Biochemist: How does a small binder hold a surface where greasy side chains lie among lysines and arginines? It has to cover the hydrocarbon without burying an unpaired charge.

Structural biologist: That is the problem this site on a DUF493 domain-containing protein from Deltaproteobacteria poses. All structures and binding outcomes here come from computation, not measurement.

Biochemist: The target sequence is: MYNINGVIVANEKIRHLRYEPLRRRLNEIPYWPHRYLHKVIGKSGELFEKSIADLEVKFPNMKRTQFGKSRNGTYISITFELQADHVDEIISLWLASEEIEDCVKIL

The starting binder, a 69-residue miniprotein, is: SEEEELEERMKKVAPEELERIKEELKEKVSEEDVFDVLMMVIEAYEDNAENNILAGLAAIIVSEEELAQ

Co-folded model of the target and the binder:
Amino acid sequence: MYNINGVIVANEKIRHLRYEPLRRRLNEIPYWPHRYLHKVIGKSGELFEKSIADLEVKFPNMKRTQFGKSRNGTYISITFELQADHVDEIISLWLASEEIEDCVKIL
Amino acid sequence: SEEEELEERMKKVAPEELERIKEELKEKVSEEDVFDVLMMVIEAYEDNAENNILAGLAAIIVSEEELAQ
């Protein structure tokens, strides 16, 4: 009999550990709220756009401030501005961004 | 060259990330689009350096490979 639950718990712990270097740097921010820029580059299409819309529902105080695209239009870049009250809000944004389909890079 | 200029720009903002990003994009993006997507990534690094002073410096994310060790 194989225990899958132990593996799942370890994966959640590993996922949070991914962002500990980022959290340590964000804890250096001397004043809050902080205007944080979050950038997502992905393949233009319905899957990407739906994922972005879902992300915006989760972060209703986040707004698109910039848009770019590759010369042939296949890839797009979206810049979001989040007026973050806490480091945890920024970390949550990164965690939620892992679910974006057709995502190439998060910055 | 166009590629050389782009790489010099990246070295100013995040020199240690350039080769990692190039390799990542080759895996995720078709050959014909790699240069344009690399340009978009480098522009994002430049923008973060100008506008996310502390957060831009914190764009260091522990890779899944590092965590698995």
């Amino acid at each position: 009999m194989y225990n899958i639950n132990g593996v799942i718990v370890a994966n959640e712990k590993i996922r949070h550990l991914r962002y500990e270097p980022l959290r340590r740097r964000l804890n250096e921010i001397p004043y809050w709220p902080h205007r944080y820029l979050h950038k997502v580059i992905g393949k233009s299409g319905e899957l990407f756009e739906k994922s972005i819309a879902d992300l915006e529902v989760k972060f209703p105080n986040m707004k698109r401030t910039q848009f770019g695209k590759s010369r042939n239009g296949t890839y797009i870049s979206i810049t979001f501005e989040l007026q973050a009250d806490h480091v945890d809000e920024i970390i949550s944004l990164w965690l939620a961004s892992e679910e974006i389909e057709d995502c190439v890079k998060i910055l | 060259s166009e590629e050389e200029e782009l790489e010099e720009r990246m070295k100013k903002v995040a020199p240690e990330e350039l080769e990692r990003i190039k390799e990542e994009l080759k895996e995720k993006v078709s050959e014909e689009d790699v240069f344009d997507v690399l340009m978009m990534v480098i522009e994002a690094y430049e923008d973060n350096a100008e506008n996310n002073i502390l957060a831009g410096l914190a764009a260091i994310i522990v890779s899944e490979e590092e965590l698995a060790q």

The first round changes the binder's Val13 to Thr and Val29 to Leu. What do those valines touch?

Structural biologist: Val13 has no steady contact, while Val29, in a loop, rests on the target's Tyr75 and Val104. The pair is predicted to destabilize the complex. Leu29 keeps only Tyr75, the pose shifts, and the binder's Asp33 loses its hydrogen bond to the target's Asn72. Leucine may fit poorly, though Thr13 could contribute.

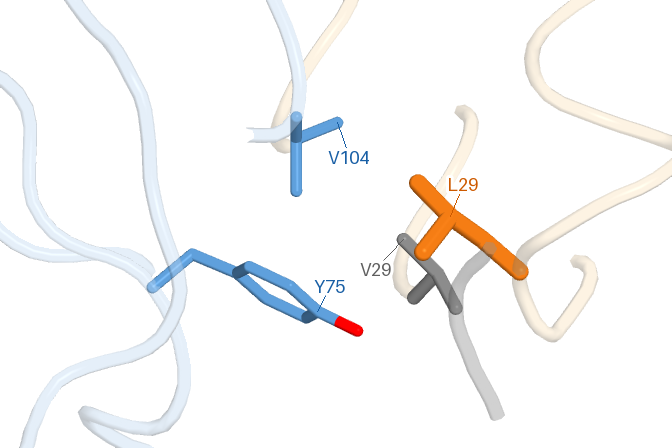
Val29 to Leu beside the target's Tyr75 and Val104, with the old side chain gray, the new one orange and target residues blue. In every panel, a dashed line is a polar contact in that particular model; the text goes by what most predictions agree on, which may be fewer bonds.

Biochemist: What about Ser63 to Thr in the binder?

Structural biologist: This loop serine makes no lasting target contact. The change is computed to be favorable and is carried forward. Thr63 makes none either, but the binder's Asn51 gains a backbone hydrogen bond to the target's Arg35, and its Ile53 meets the target's Ile29 and His34. The branched threonine may restrict the loop, an indirect effect at most.

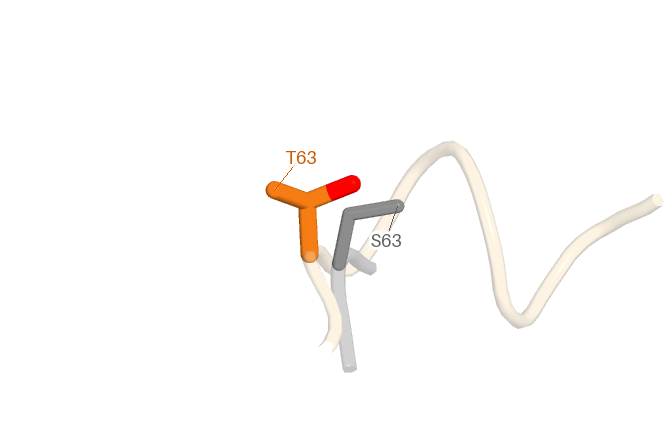
Ser63 to Thr, with no target residue near enough to draw.

Biochemist: Then the binder's Asn51, in helix 3, goes to Glu. Does that bond to Arg35 survive?

Structural biologist: Against the best design so far, the change is predicted to destabilize the complex. Glu51 loses the bond and lies against the target's Leu37, which the binder's Asn52 releases. A longer, charged side chain probably disturbs how this segment meets the target's strand.

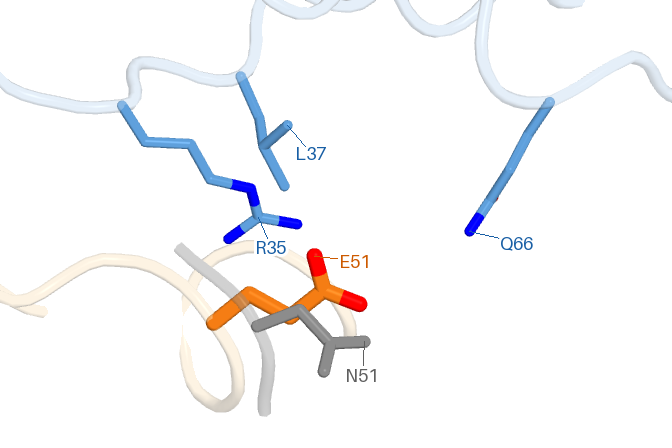
Asn51 to Glu near the target's Arg35, Leu37 and Gln66.

Biochemist: And the binder's Val29 to Tyr, with Val62 to Gln?

Structural biologist: Val29 sits on the target's Tyr75 and Val104; loop residue Val62 only grazes its Arg18. Together they are computed to be strongly unfavorable. Gln62 still just brushes Arg18, while Tyr29 loses Tyr75 and the binder's Lys28 leaves Val104. I suspect the ring is too bulky, since leucine also gives up a contact there, but neither appears alone.

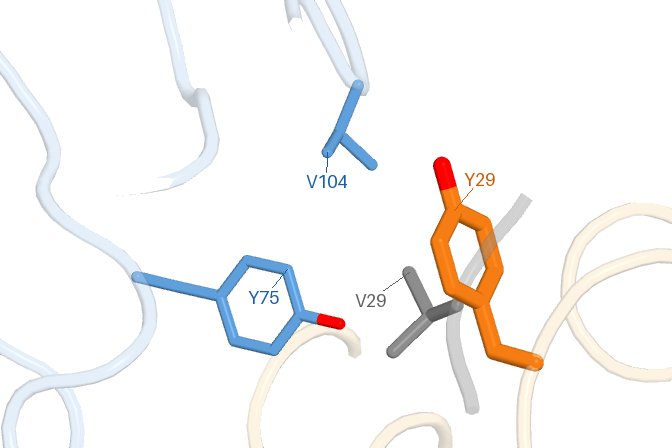
Val29 to Tyr beside the target's Tyr75 and Val104.

Biochemist: How does the binder take Val37 to Ile and Glu65 to Val?

Structural biologist: Val37, in helix 3, touches the target's Tyr75, and Glu65, in helix 4, has no regular partner. The prediction is that the pair destabilizes the complex. Ile37 keeps Tyr75 and Val65 reaches the target's Arg18, but the binder's Val41 trades the target's Ile41 and Lys105 for Leu107. The extra bulk may nudge helix 3.

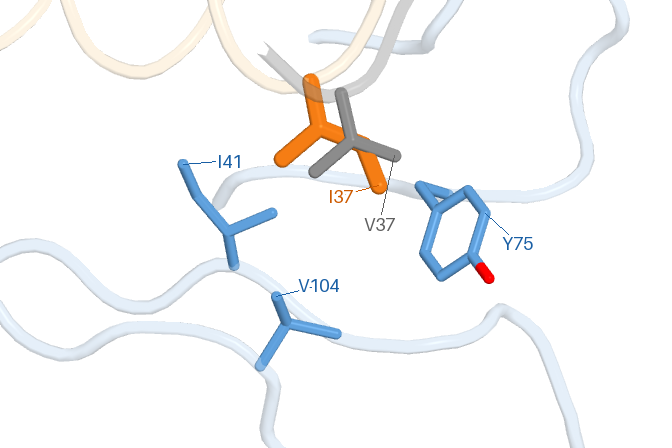
Val37 to Ile with the target's Ile41, Tyr75 and Val104.

Biochemist: Suppose the binder's Asp33 goes to Gln and Met40 to Ser.

Structural biologist: Both are in helix 3. Asp33 hydrogen-bonds to the target's Asn72 and touches Tyr75; Met40 spreads across its Ile41, Lys69, Ser70, Tyr75, Ile76 and Ser77. This round is predicted to destabilize the complex severely. Gln33 loses the hydrogen bond, and Ser40 merely skims Ile41 and Ser70. Uncovering that patch is the likeliest cost, though the changes are not separated.

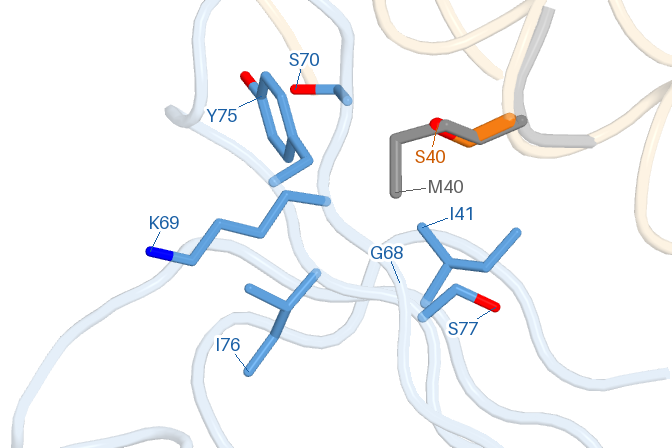
Met40 to Ser facing the target's Ile41, Gly68, Lys69, Ser70, Tyr75, Ile76 and Ser77.

Biochemist: What happens with Glu24 to Gln and Asp36 to Leu in the binder?

Structural biologist: Glu24, in helix 2, forms a salt bridge with the target's Lys105. Asp36, in helix 3, forms one with its Arg71 and hydrogen-bonds to that residue's backbone. Removing both charges is computed to be unfavorable. Gln24 still hydrogen-bonds to Lys105, whereas Leu36 just leans on Arg71 and Asn72. Either lost bridge could matter.

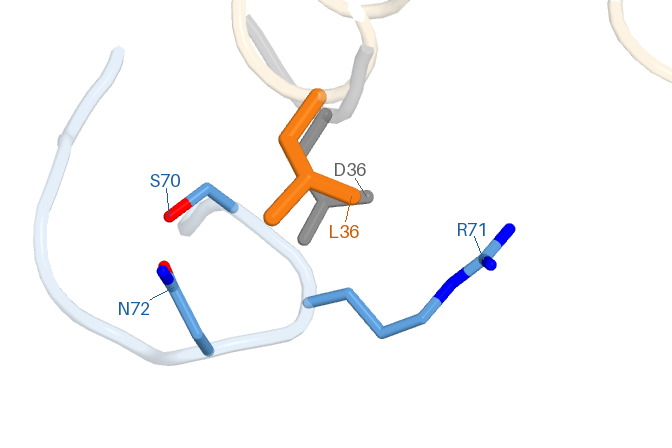
Asp36 to Leu by the target's Ser70, Arg71 and Asn72.

Biochemist: And the binder's Asp36 to His, by itself?

Structural biologist: Starting from the same aspartate paired with the target's Arg71, this is predicted to destabilize the complex. His36 touches Arg71 with neither salt bridge nor hydrogen bond. Mostly neutral histidine, like leucine, cannot offset the arginine's charge, which suggests the carboxylate matters.

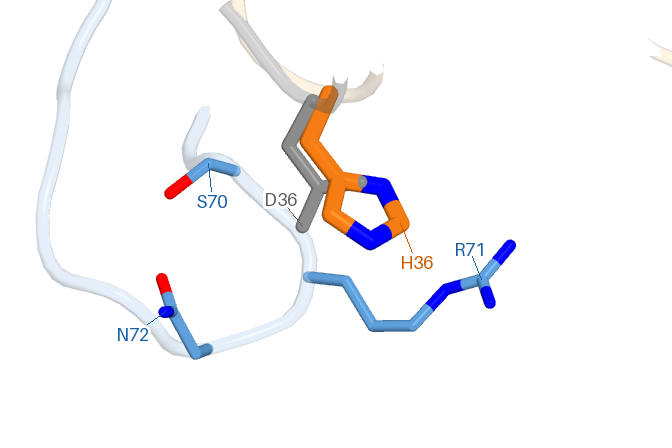
Asp36 to His by the target's Ser70, Arg71 and Asn72.

Biochemist: Next come the binder's Val37 to Leu and Glu64 to Trp.

Structural biologist: Val37 contacts the target's Tyr75, and Glu64, in helix 4, now lies against its Ile14. The combination is computed to be unfavorable. Trp64 settles on the target's Pro21. Leu37 adds Val104, but the binder's Val29 loses it, so the larger side chain may simply displace a neighbor. Tryptophan could also be responsible.

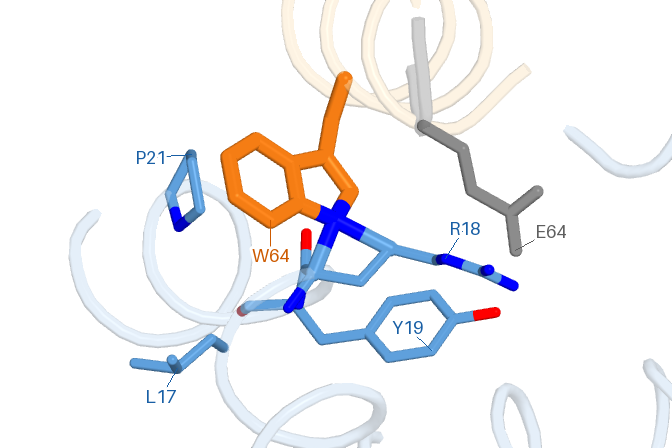
Glu64 to Trp near the target's Leu17, Arg18, Tyr19 and Pro21, with the old binder laid onto the new pose.

Biochemist: What does Leu54 to Lys do in the binder's loop?

Structural biologist: Leu54 lies on the target's Arg25 and Leu26. The change is computed to be about neutral and is not kept. Lys54 has no steady contact, and the binder's Asn51 loses its bond to Arg35. The contacts do not explain this tolerance; apparently neither interaction is essential.

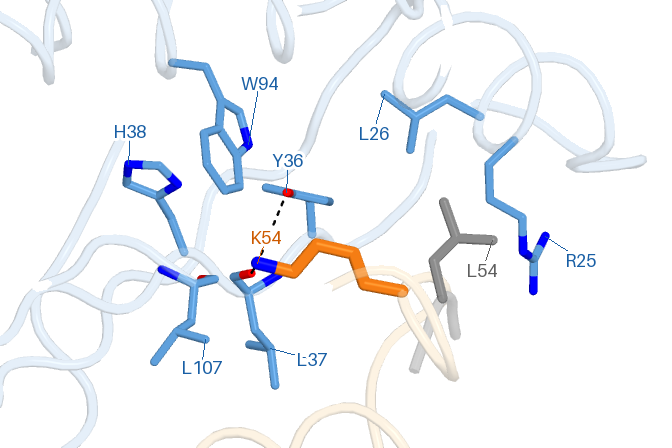
Leu54 to Lys with the target's Arg25, Leu26, Tyr36, Leu37, His38, Trp94 and Leu107.

Biochemist: In that loop, what about Ala55 to Gly, with Val62 to Gln again?

Structural biologist: Ala55 has no stable contact, and Val62 grazes the target's Arg18. These changes are predicted to stabilize the complex, and both stay. Gln62 hydrogen-bonds through its backbone to Arg18, and the binder's Leu57 reaches the target's Trp94. Gly55 remains out of contact but may let the loop settle. The credit cannot be divided, although Tyr29 now looks more suspect in the earlier pairing.

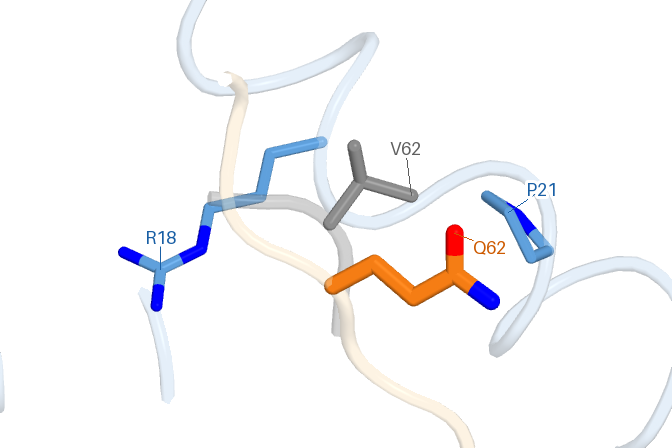
Val62 to Gln beside the target's Arg18 and Pro21.

Biochemist: How about the binder's Phe35 to Leu and Asn52 to Arg?

Structural biologist: Phe35, in helix 3, hardly reaches the target's Arg71. Asn52, in the loop, touches its Leu37 and hydrogen-bonds to that backbone. The outcome is computed to be unfavorable. Leu35 has no steady contact, Arg52 bonds through its backbone to the target's Arg25 instead, and the binder's Ile53 leaves the target's Tyr36. The short amide probably helps hold the loop to the strand.

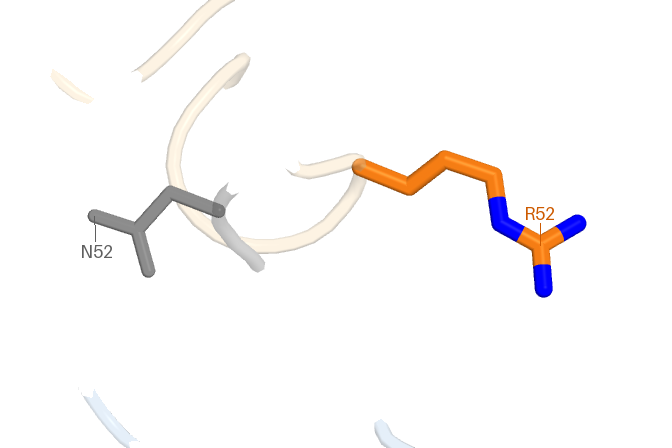
Asn52 to Arg, with the old binder laid onto the new pose and no target residue near enough to draw.

Biochemist: And Asn48 to Tyr alone, in the binder's helix 3?

Structural biologist: Asn48 rests on the target's Lys39. Tyrosine is predicted to destabilize the complex, even though it touches the target's Leu37 and Leu107 and hydrogen-bonds to both backbones. Meanwhile the binder's Met40 loses Tyr75, Val41 loses Ile41, and Asp47 loses Lys39. Accommodating the ring seems to cost the helix more than it gains.

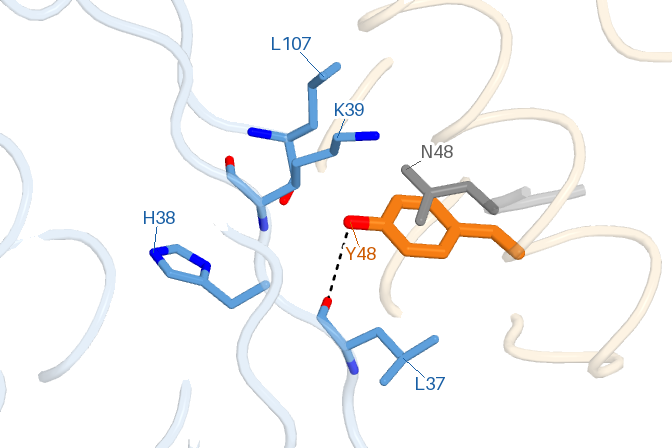
Asn48 to Tyr among the target's Leu37, His38, Lys39 and Leu107.

Biochemist: What follows from the binder's Glu24 to Leu and Leu38 to Met?

Structural biologist: Glu24 has its salt bridge with the target's Lys105; Leu38, in helix 3, has no steady target contact. The pair is computed to be favorable and joins the best design so far. Leu24 lies against Lys105, plausibly along its hydrocarbon stem, and the binder's Lys28 moves its hydrogen bond from the target's Val104 backbone to that of Cys103. Met38 stays off the interface but could alter the binder's internal packing. Either way, this salt bridge appears dispensable.

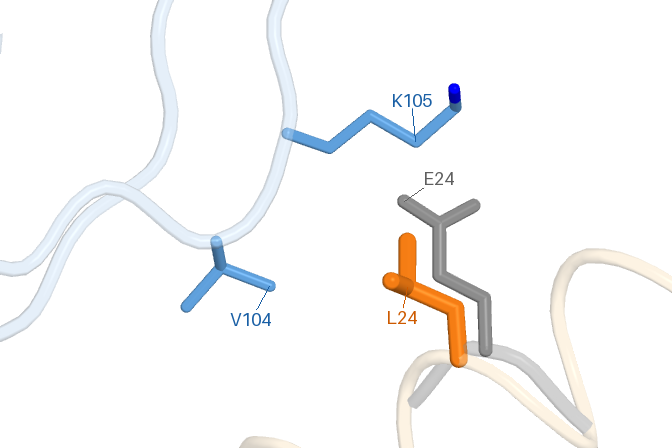
Glu24 to Leu beside the target's Val104 and Lys105.

Biochemist: Then the binder's Asn48 to Asp, with Leu67 to Ile?

Structural biologist: Asn48 touches the target's Lys39, and Leu67, in helix 4, its Leu17 and Arg18. Together they are predicted to destabilize the complex. Ile67 keeps both partners, but Asp48 scarcely meets Lys39 despite the opposite charge. The binder's Ile53 and Leu57 also lose hydrophobic contacts, which may be the cost; which change causes that is unclear.

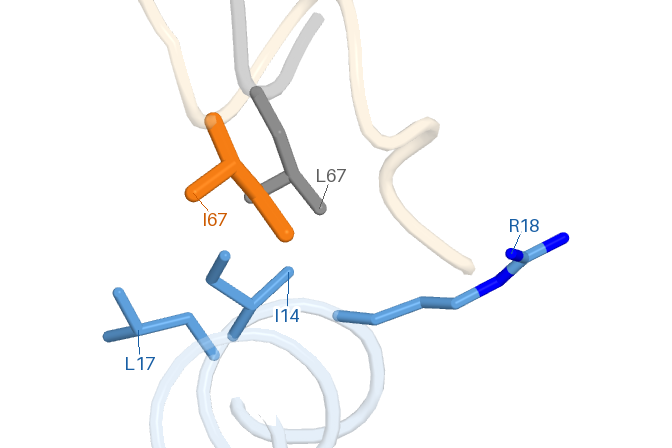
Leu67 to Ile near the target's Ile14, Leu17 and Arg18.

Biochemist: What about the binder's Val37 to Ile with Met40 to Leu?

Structural biologist: Val37 touches the target's Tyr75, and Met40 covers its Ile41, Lys69, Ser70 and Tyr75 through Ser77. This is computed to be highly unfavorable. Leu40 keeps all those partners and Ile37 adds Val104, yet the binder's Leu24, Lys28 and Val29 lose Lys105, Cys103 and Tyr75, respectively. Branched leucine may not settle as flexible methionine does, and isoleucine may add crowding.

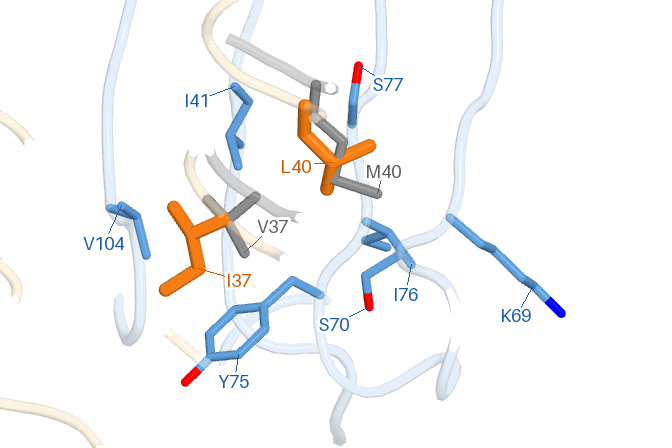
Met40 to Leu and Val37 to Ile with the target's Ile41, Lys69, Ser70, Tyr75, Ile76, Ser77 and Val104.

Biochemist: Which design comes out best overall?

Structural biologist: The one carrying Glu24 to Leu, Leu38 to Met, Ala55 to Gly, Val62 to Gln and Ser63 to Thr. It is predicted to form a far more stable complex than the start, with a confidently modelled interface.

Its sequence is: SEEEELEERMKKVAPEELERIKELLKEKVSEEDVFDVMMMVIEAYEDNAENNILGGLAAIIQTEEELAQ

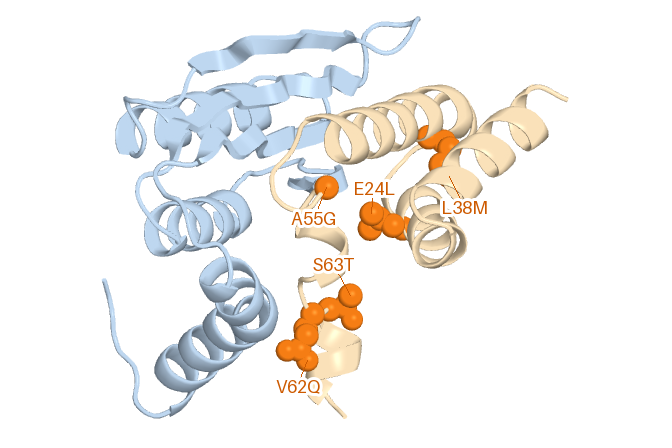
The whole final complex, target pale blue and binder pale orange, with side chains that differ from the start as orange spheres.

Biochemist: So what does this target want from a binder?

Structural biologist: The predictions favor a closely fitted helix 3, with flexible Met40 over the target's Ile41 and the stretch from Tyr75 to Ser77. They favor compact valines at binder positions 29 and 37 against Tyr75, though that evidence comes from paired changes. Asp36 supplies the charge for the target's Arg71, Asp33 bonds to its Asn72, and its Lys105 accepts a leucine at position 24.

Farther along, they favor asparagines at binder positions 48, 51 and 52 beside the target's strand. The binder's Ile53, Leu57 and Ile61 cover the hydrophobic surface around the target's Leu22, Tyr36 and Trp94, in a loop that carries Gly55, Gln62 and Thr63. They argue against removing the charge at 36, shrinking or branching Met40, and adding bulk whose new contacts displace existing ones.